# Side-chain swaps in a nanobody designed against ribosome-binding factor A

The target is ribosome-binding factor A.

Target sequence: MQEGKRQKQVAGLIQEEVNDVFRRLGMSMMDGGMVSVSSVKITPDLLEARIYLSFFQVADPKATMKKINERAWEIKRDLAARIKTQVRRMPELRFFYDDTLDHVFKMENIFDQIKKDDEAREQGEGTNEEGEKENT

Starting nanobody, numbered sequentially rather than by an antibody scheme: QLQLVESGGGLVQAGGSLRLSCTASGSTYLMGWFRQGPGKEREFVAVIFVGGGNTYYVDSVKGRFTISRDNAKNTLYLQMNSLKSEDTAVYYCAAVESPSGEHYLYWGKGTRVTVSS

Computed backbone of the complex, before any changes:
Amino acid sequence: MQEGKRQKQVAGLIQEEVNDVFRRLGMSMMDGGMVSVSSVKITPDLLEARIYLSFFQVADPKATMKKINERAWEIKRDLAARIKTQVRRMPELRFFYDDTLDHVFKMENIFDQIKKDDEAREQGEGTNEEGEKENT
Amino acid sequence: QLQLVESGGGLVQAGGSLRLSCTASGSTYLMGWFRQGPGKEREFVAVIFVGGGNTYYVDSVKGRFTISRDNAKNTLYLQMNSLKSEDTAVYYCAAVESPSGEHYLYWGKGTRVTVSS
Repeated sequence: MQEGKRQKQVAGLIQEEVNDVFRRLGMSMMDGGMVSVSSVKITPDLLEARIYLSFFQVADPKATMKKINERAWEIKRDLAARIKTQVRRMPELRFFYDDTLDHVFKMENIFDQIKKDDEAREQGEGTNEEGEKENT
Repeated sequence: QLQLVESGGGLVQAGGSLRLSCTASGSTYLMGWFRQGPGKEREFVAVIFVGGGNTYYVDSVKGRFTISRDNAKNTLYLQMNSLKSEDTAVYYCAAVESPSGEHYLYWGKGTRVTVSS
């Protein structure tokens, strides 16, 4: 019971502080888009913090995640300085991609593409290419 | 099934203000506004995560529109200031209940905003 409350307290602390660390390091705006921490989860032993990141207007989340991971030492250093008096040991940081927002835009895009394809098919159904070479 | 009901649309003069509301039937992880203007495709306007501090806006509304949410009331707001004729659209509330699994996207029926010059 006490460990569960401590996990939540540490996770909440990390979420607040790491958002500010990203802003101060200039990492809240990357690759033409925006980056923010959507959630933080910490393991029961308090040795690992899992930091979930959301992206907005970022064309290649995988590439952006790679850049963030390459700078993880800066994030860990600055976060450690901010929380050192409130935790006994700095947890190992792991960064994960939160695709919720991209999924929202993907579903909207798929709907629009279906409508455009249907409209183009209706306009193009008069072409002679259909079935010309598909004699069976 | 999560239900979303928008309100607050209407006719307003250019330069004016309007506040939209959207009430959800339950809690949500992500809520947002989309809009569809006359003869246009539906476009993203703004989104807010459950924590309230993570917001994103389309460039055309930055500095003029403010998205916010009241989690105790399951209600999303869009404060629209300095309205322009190009803001004329049907505004739709959208939501995702949970970050896990299917990312099922719920939509409201929309509320009409007309900006006259």

All structures and outcomes here are computed predictions, not laboratory measurements.

## Round 1

The swap is G to A at position 52, where the binder's glycine makes no consistent contact with the target. Here's what it does to this binder: it raises predicted affinity, and the variant becomes the best design so far.

A52 now rests against target S38, on a strand, while binder Y56 loses its hydrogen bond to the backbone of target S54. The methyl group probably fills a small gap that glycine leaves open.

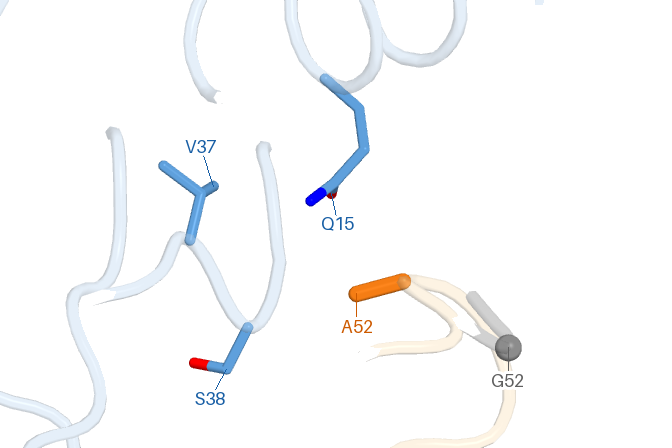
G to A at position 52 near target Q15, V37 and S38, with the old binder overlaid on the new pose (old residue gray, new orange, target blue). Throughout, dashed lines are the polar contacts of just the one model drawn; the text follows the consensus of the predictions, so the two can differ.

## Round 2

Next comes P to E at position 99, a proline in the binder's CDR3 loop that only grazes target K41 and T100. The binder with this swap is predicted to underperform the best design so far by a wide margin, so P99 stays.

The variant cannot be placed reliably on the target. Such light contacts hardly explain the loss, and my guess is that the proline ring holds the loop in a useful shape.

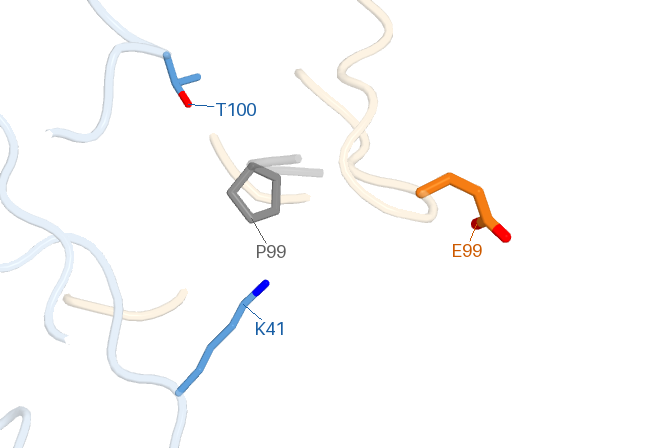
P to E at position 99, overlaid on the earlier pose beside target K41 and T100.

## Round 3

This round pairs A to V at position 52 with Y to D at position 106. A52 lies against target S38, and Y106 has no regular partner on the target. For binding, the pair is predicted to be harmful, and it is dropped.

V52 reaches target Q15 and V37 as well as S38, binder F49 picks up target L101, and D106 stays out of contact. The added contacts don't explain the decline. Branched valine may fit awkwardly against the strand, or Y106 may support the nanobody's own structure.

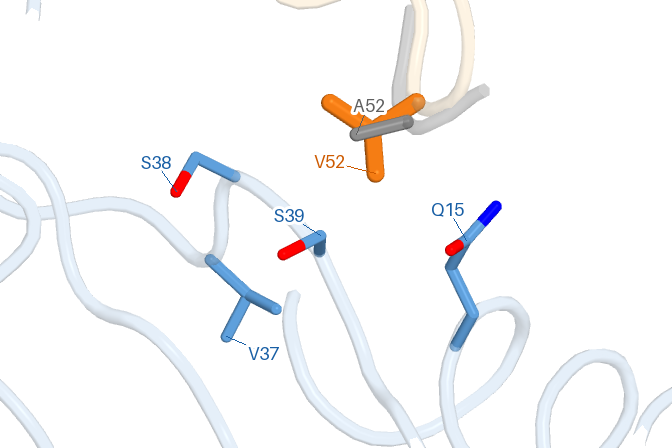
A to V at position 52, with target Q15, V37, S38 and S39.

## Round 4

Here the swaps are A to G at position 52 and Y to K at position 104. The alanine touches target S38, while the tyrosine has no lasting contact. Against the best design so far, the pair likely loses on predicted binding, and neither swap is kept.

G52 only brushes target Q15 and S38, and K104 finds no partner. Since this undoes round 1, the missing methyl is a plausible cause, though the lysine may contribute.

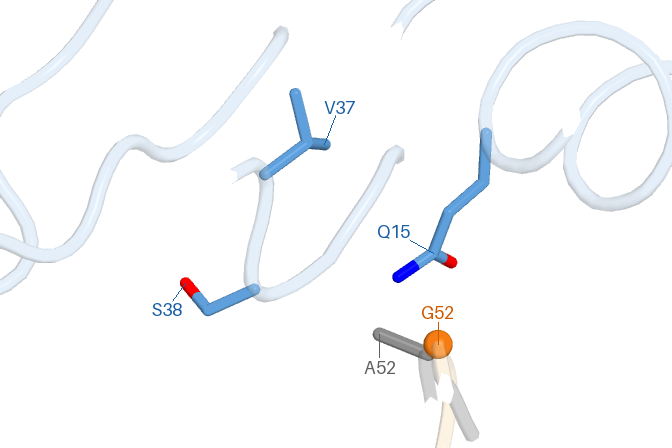
A to G at position 52, with target Q15, V37 and S38.

## Round 5

E to M at position 97 comes with H to Y at position 103. E97 does not consistently meet the target, but binder H103 hydrogen-bonds to target D99 and leans on target T100 and the target's own H103. With both swaps in place, the modelled binder appears to fall far short of the best design so far, which stands.

No dependable pose emerges. Tyrosine may be too long to reproduce the histidine's hydrogen bond, but I can't separate that from the loss of charge at position 97.

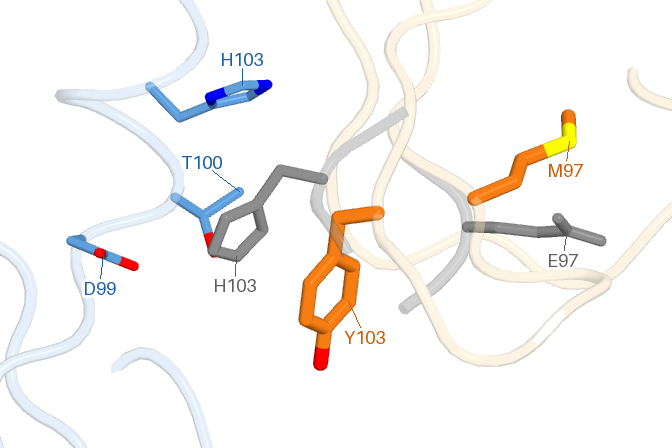
H to Y at position 103 and E to M at position 97, overlaid on the earlier pose with target D99, T100 and H103.

## Round 6

The swaps are Y to T at position 29 and A to I at position 52. Y29 hydrogen-bonds to target S38 and D98 and lies against D98 and T100, while A52 also touches S38. Here's what the pair does: it sharply lowers predicted affinity, and it is set aside.

The binding geometry is too uncertain to read. Threonine is probably too short to bridge the target's strand and loop as tyrosine does, and isoleucine may crowd a spot that suits a methyl.

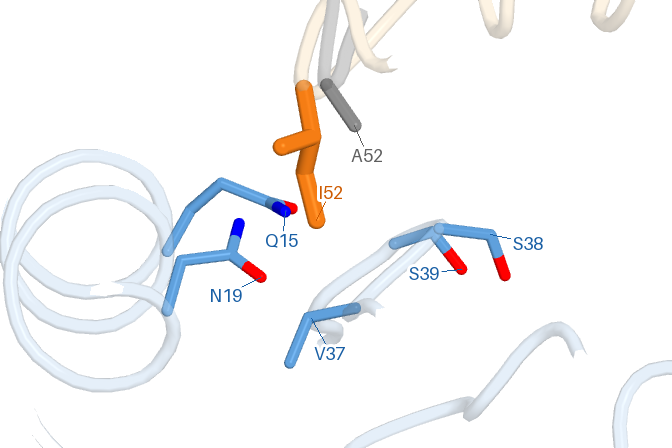
A to I at position 52, overlaid on the earlier pose with target Q15, N19, V37, S38 and S39.

## Round 7

This round combines Y to A at position 29 with L to F at position 30. Y29 links target S38, D98 and T100, and L30 starts the run against T100 and L101 on the target helix. The binder with these swaps is predicted to trail the best design so far badly, so both old residues stay.

There is no trustworthy pose to inspect. Alanine removes both ring and hydroxyl, and a rigid phenyl group may not fit the leucine's space. Either could be responsible.

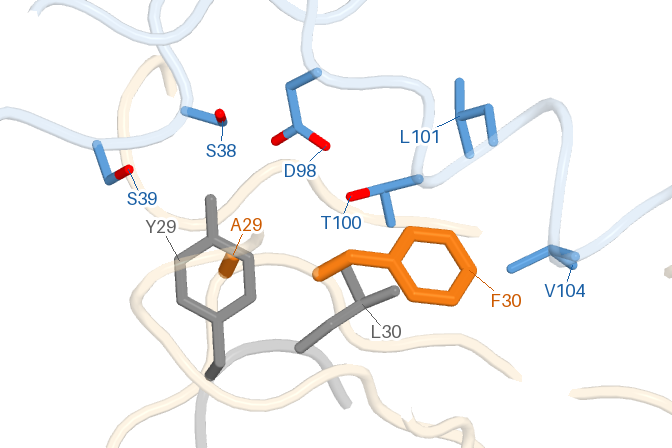
Y to A at position 29 and L to F at position 30, with target S38, D98, T100 and L101.

## Round 8

Y to S at position 29 is paired with Y to F at position 56. Y29 has its hydrogen bonds to target S38 and D98, while Y56 sits against target M34, F56 and L101 and hydrogen-bonds to S36. For binding to the target, the pair is computed to be very harmful, and it is not kept.

The nanobody's placement is unresolved. Serine offers a hydroxyl but presumably cannot deliver it far enough. Phenylalanine gives up the hydroxyl at position 56, at a cost this round cannot isolate.

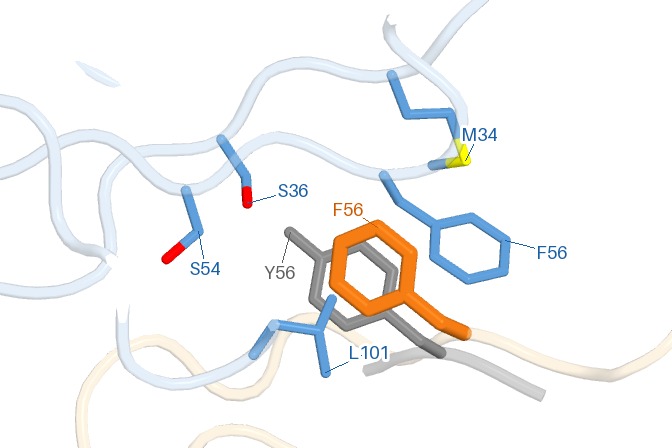
Y to F at position 56, with target M34, S36, S54, F56 and L101.

## Round 9

The swap is S to G at position 100, a CDR3 serine with no persistent hold on the target. Against the best design so far, it likely ties on predicted binding, and the serine is retained.

G100 makes no regular contact either, which suggests that the side chain matters little in this version of the loop.

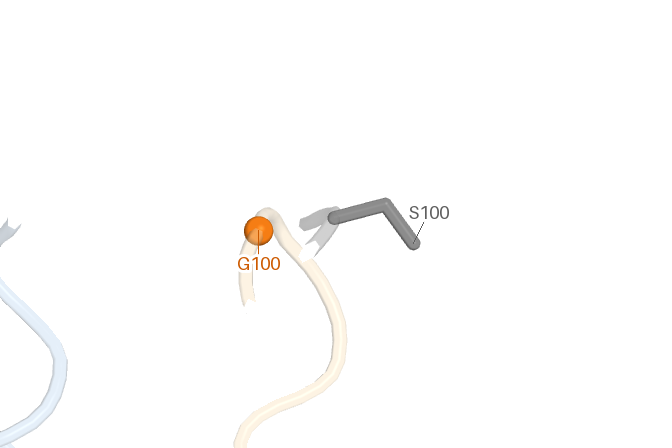
S to G at position 100, with no target residue near enough to draw.

## Round 10

Now Y to F at position 29 joins H to Y at position 103. Y29 hydrogen-bonds to target S38 and D98, binder H103 does so to target D99, and both touch target T100. With these swaps in place, the modelled binder appears to greatly underperform the best design so far, and both are dropped.

The pose is too doubtful to give new contacts. Phenylalanine cannot make tyrosine's side-chain hydrogen bonds, which may matter. However, the swap at position 103 also features in the loss in round 5, so the blame remains unassigned.

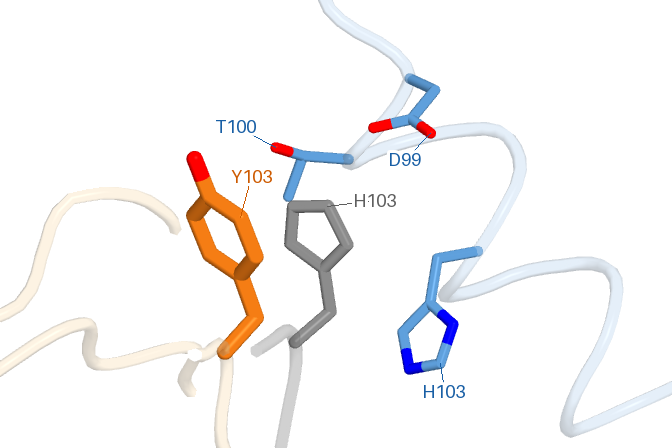
H to Y at position 103, overlaid on the earlier pose with target D99, T100 and H103.

## Round 11

The swap is Y to I at position 56. The tyrosine contacts target M34, F56 and L101 and hydrogen-bonds to S36. Here's what isoleucine does to this binder: it raises predicted affinity, giving a new best design so far.

I56 keeps target M34 and F56 but gives up L101 and the hydrogen bond, while binder R42 gains contact with target E108. I infer that this greasy patch on the strands suits a compact, branched side chain, and that the hydrogen bond is dispensable.

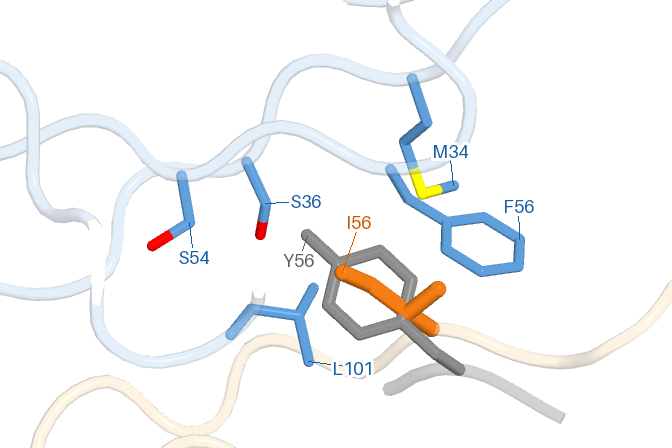
Y to I at position 56, with target M34, S36, S54, F56 and L101.

## Round 12

This round makes F to Y at position 49 and I to L at position 56. F49 covers target S38 and S54, and I56 meets target M34 and F56. The binder with both swaps is predicted to fall well below the best design so far, so F49 and I56 remain.

Both new residues keep those partners, and Y49 even adds a hydrogen bond to target S54, although binder L105 loses target M107. That scarcely accounts for so large a drop. Burying the hydroxyl may cost more than its bond repays, or leucine's different branching may shift the fit.

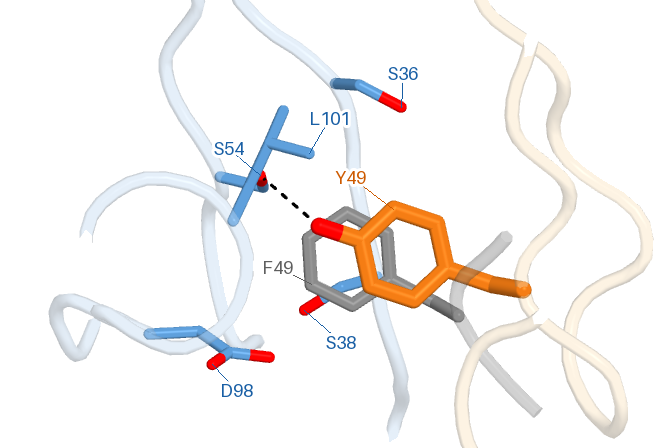
F to Y at position 49, with target S36, S38, S54, D98 and L101.

## Round 13

The swaps are S to Y at position 98 and S to G at position 100, where neither serine consistently touches the target. For binding, the pair is predicted to be beneficial, and both are carried forward.

Y98 only skims target T100, but backbone hydrogen bonds now join binder G100 to target T100, and binder G101 to target D99 and H103. Binder W107 also reaches target F111. The glycine alone is neutral in round 9, so the tyrosine, perhaps helped by glycine's flexibility, may settle the loop against the start of the helix.

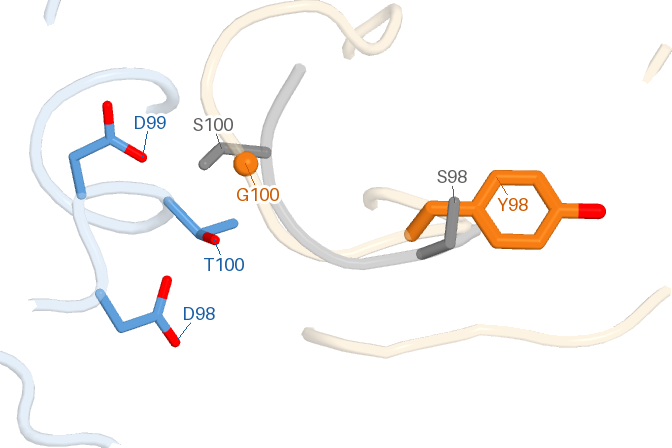
S to Y at position 98 and S to G at position 100, with target D98, D99 and T100.

## Round 14

The swap is I to Y at position 56, where isoleucine now touches target M34, S36 and F56. Against the best design so far, it likely loses on predicted binding, and I56 stays.

Y56 contacts target M34, F56 and L101 and hydrogen-bonds to S36 and the S54 backbone. Nearby, binder A52 loses target Q15, and binder N54 settles against S36 but loses its hydrogen bonds to target N19 and the V37 backbone. The larger ring may make its contacts at its neighbours' expense, and the preference agrees with round 11.

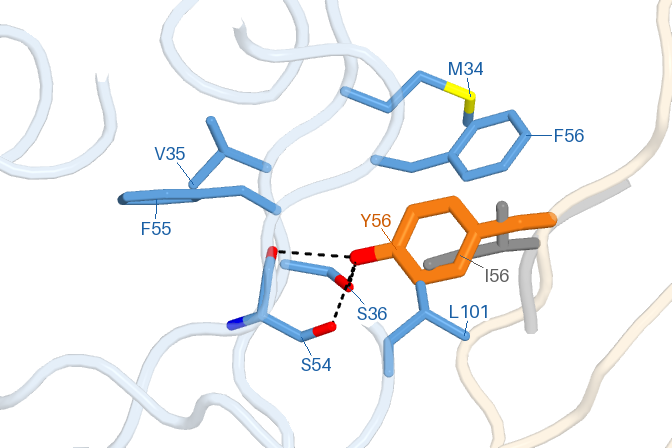
I to Y at position 56, with target M34, S36, S54, F56 and L101.

## Round 15

N to V at position 54 comes with L to V at position 105. N54 hydrogen-bonds to target N19, S36 and the V37 backbone, and L105 lies along target V104, M107 and E108. With both valines in place, the modelled binder appears to outbind the best design so far, and replaces it.

V54 only lightly touches the asparagine's partners, and V105 keeps target V104 and M107. Binder L30 gains contact with target T100 and binder E41 with target K116, while binder I56 loses target S36. Binder R42 trades its salt bridge with target E108 for a backbone hydrogen bond to D112. Compact side chains may let the nanobody seat more comfortably, but neither swap can be credited alone.

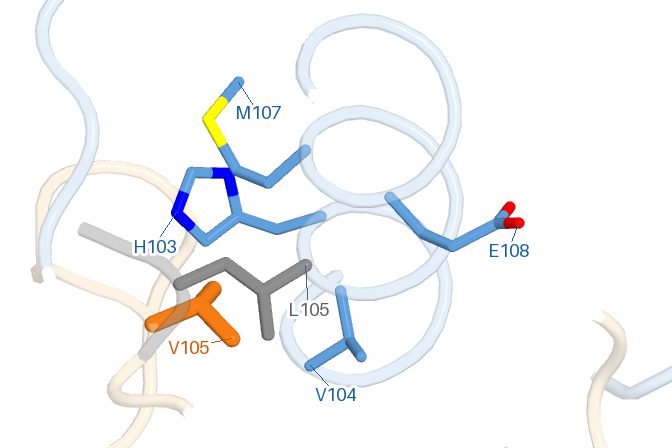
L to V at position 105, with target H103, V104, M107 and E108.

## The best design and what the target favors

The best design overall comes from round 15: QLQLVESGGGLVQAGGSLRLSCTASGSTYLMGWFRQGPGKEREFVAVIFVGAGVTIYVDSVKGRFTISRDNAKNTLYLQMNSLKSEDTAVYYCAAVEYPGGEHYVYWGKGTRVTVSS

It differs from the start by A52, V54, I56, Y98, G100 and V105. It is predicted to bind far better than the starting nanobody, with a confidently modelled interface.

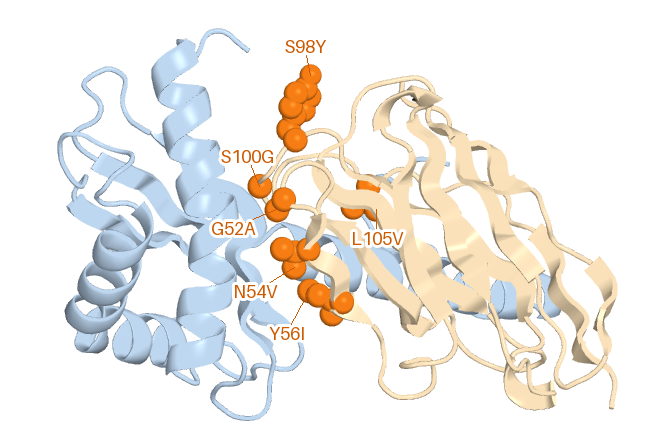
The final complex, with the target pale blue, the binder pale orange and side chains that differ from the start as orange spheres.

On the target's strands, the predictions favor nonpolar side chains of the right size: alanine at binder position 52 against target Q15 and S38, and isoleucine over tyrosine at position 56 against target M34 and F56. Binder F49 covers target S38 and S54, and binder F44 spans target F56 and the helix residue F105.

Along the helix from target T100 to E108, they favor a hydrophobic face made of binder L30, F34, V47, V96, V105 and W107, with binder R42 and E41 adding polar contacts to target D112 and K116. Most of these positions are never varied, and the valines at 54 and 105 are supported only as a pair.

Around the target's D98 and D99 loop, they favor hydrogen bonds, from a tyrosine at binder position 29 and from the backbone of a CDR3 carrying Y98, P99, G100 and G101. Glutamate at position 99 is strongly disfavored. So is every variant that replaces binder Y29 or H103, though each carries a second swap. With the same caveat, the predictions argue against anything larger than alanine at position 52, and against combining Y49 with L56. An extra hydrogen bond to the strands is not enough to improve predicted binding, and shape seems to count for more there.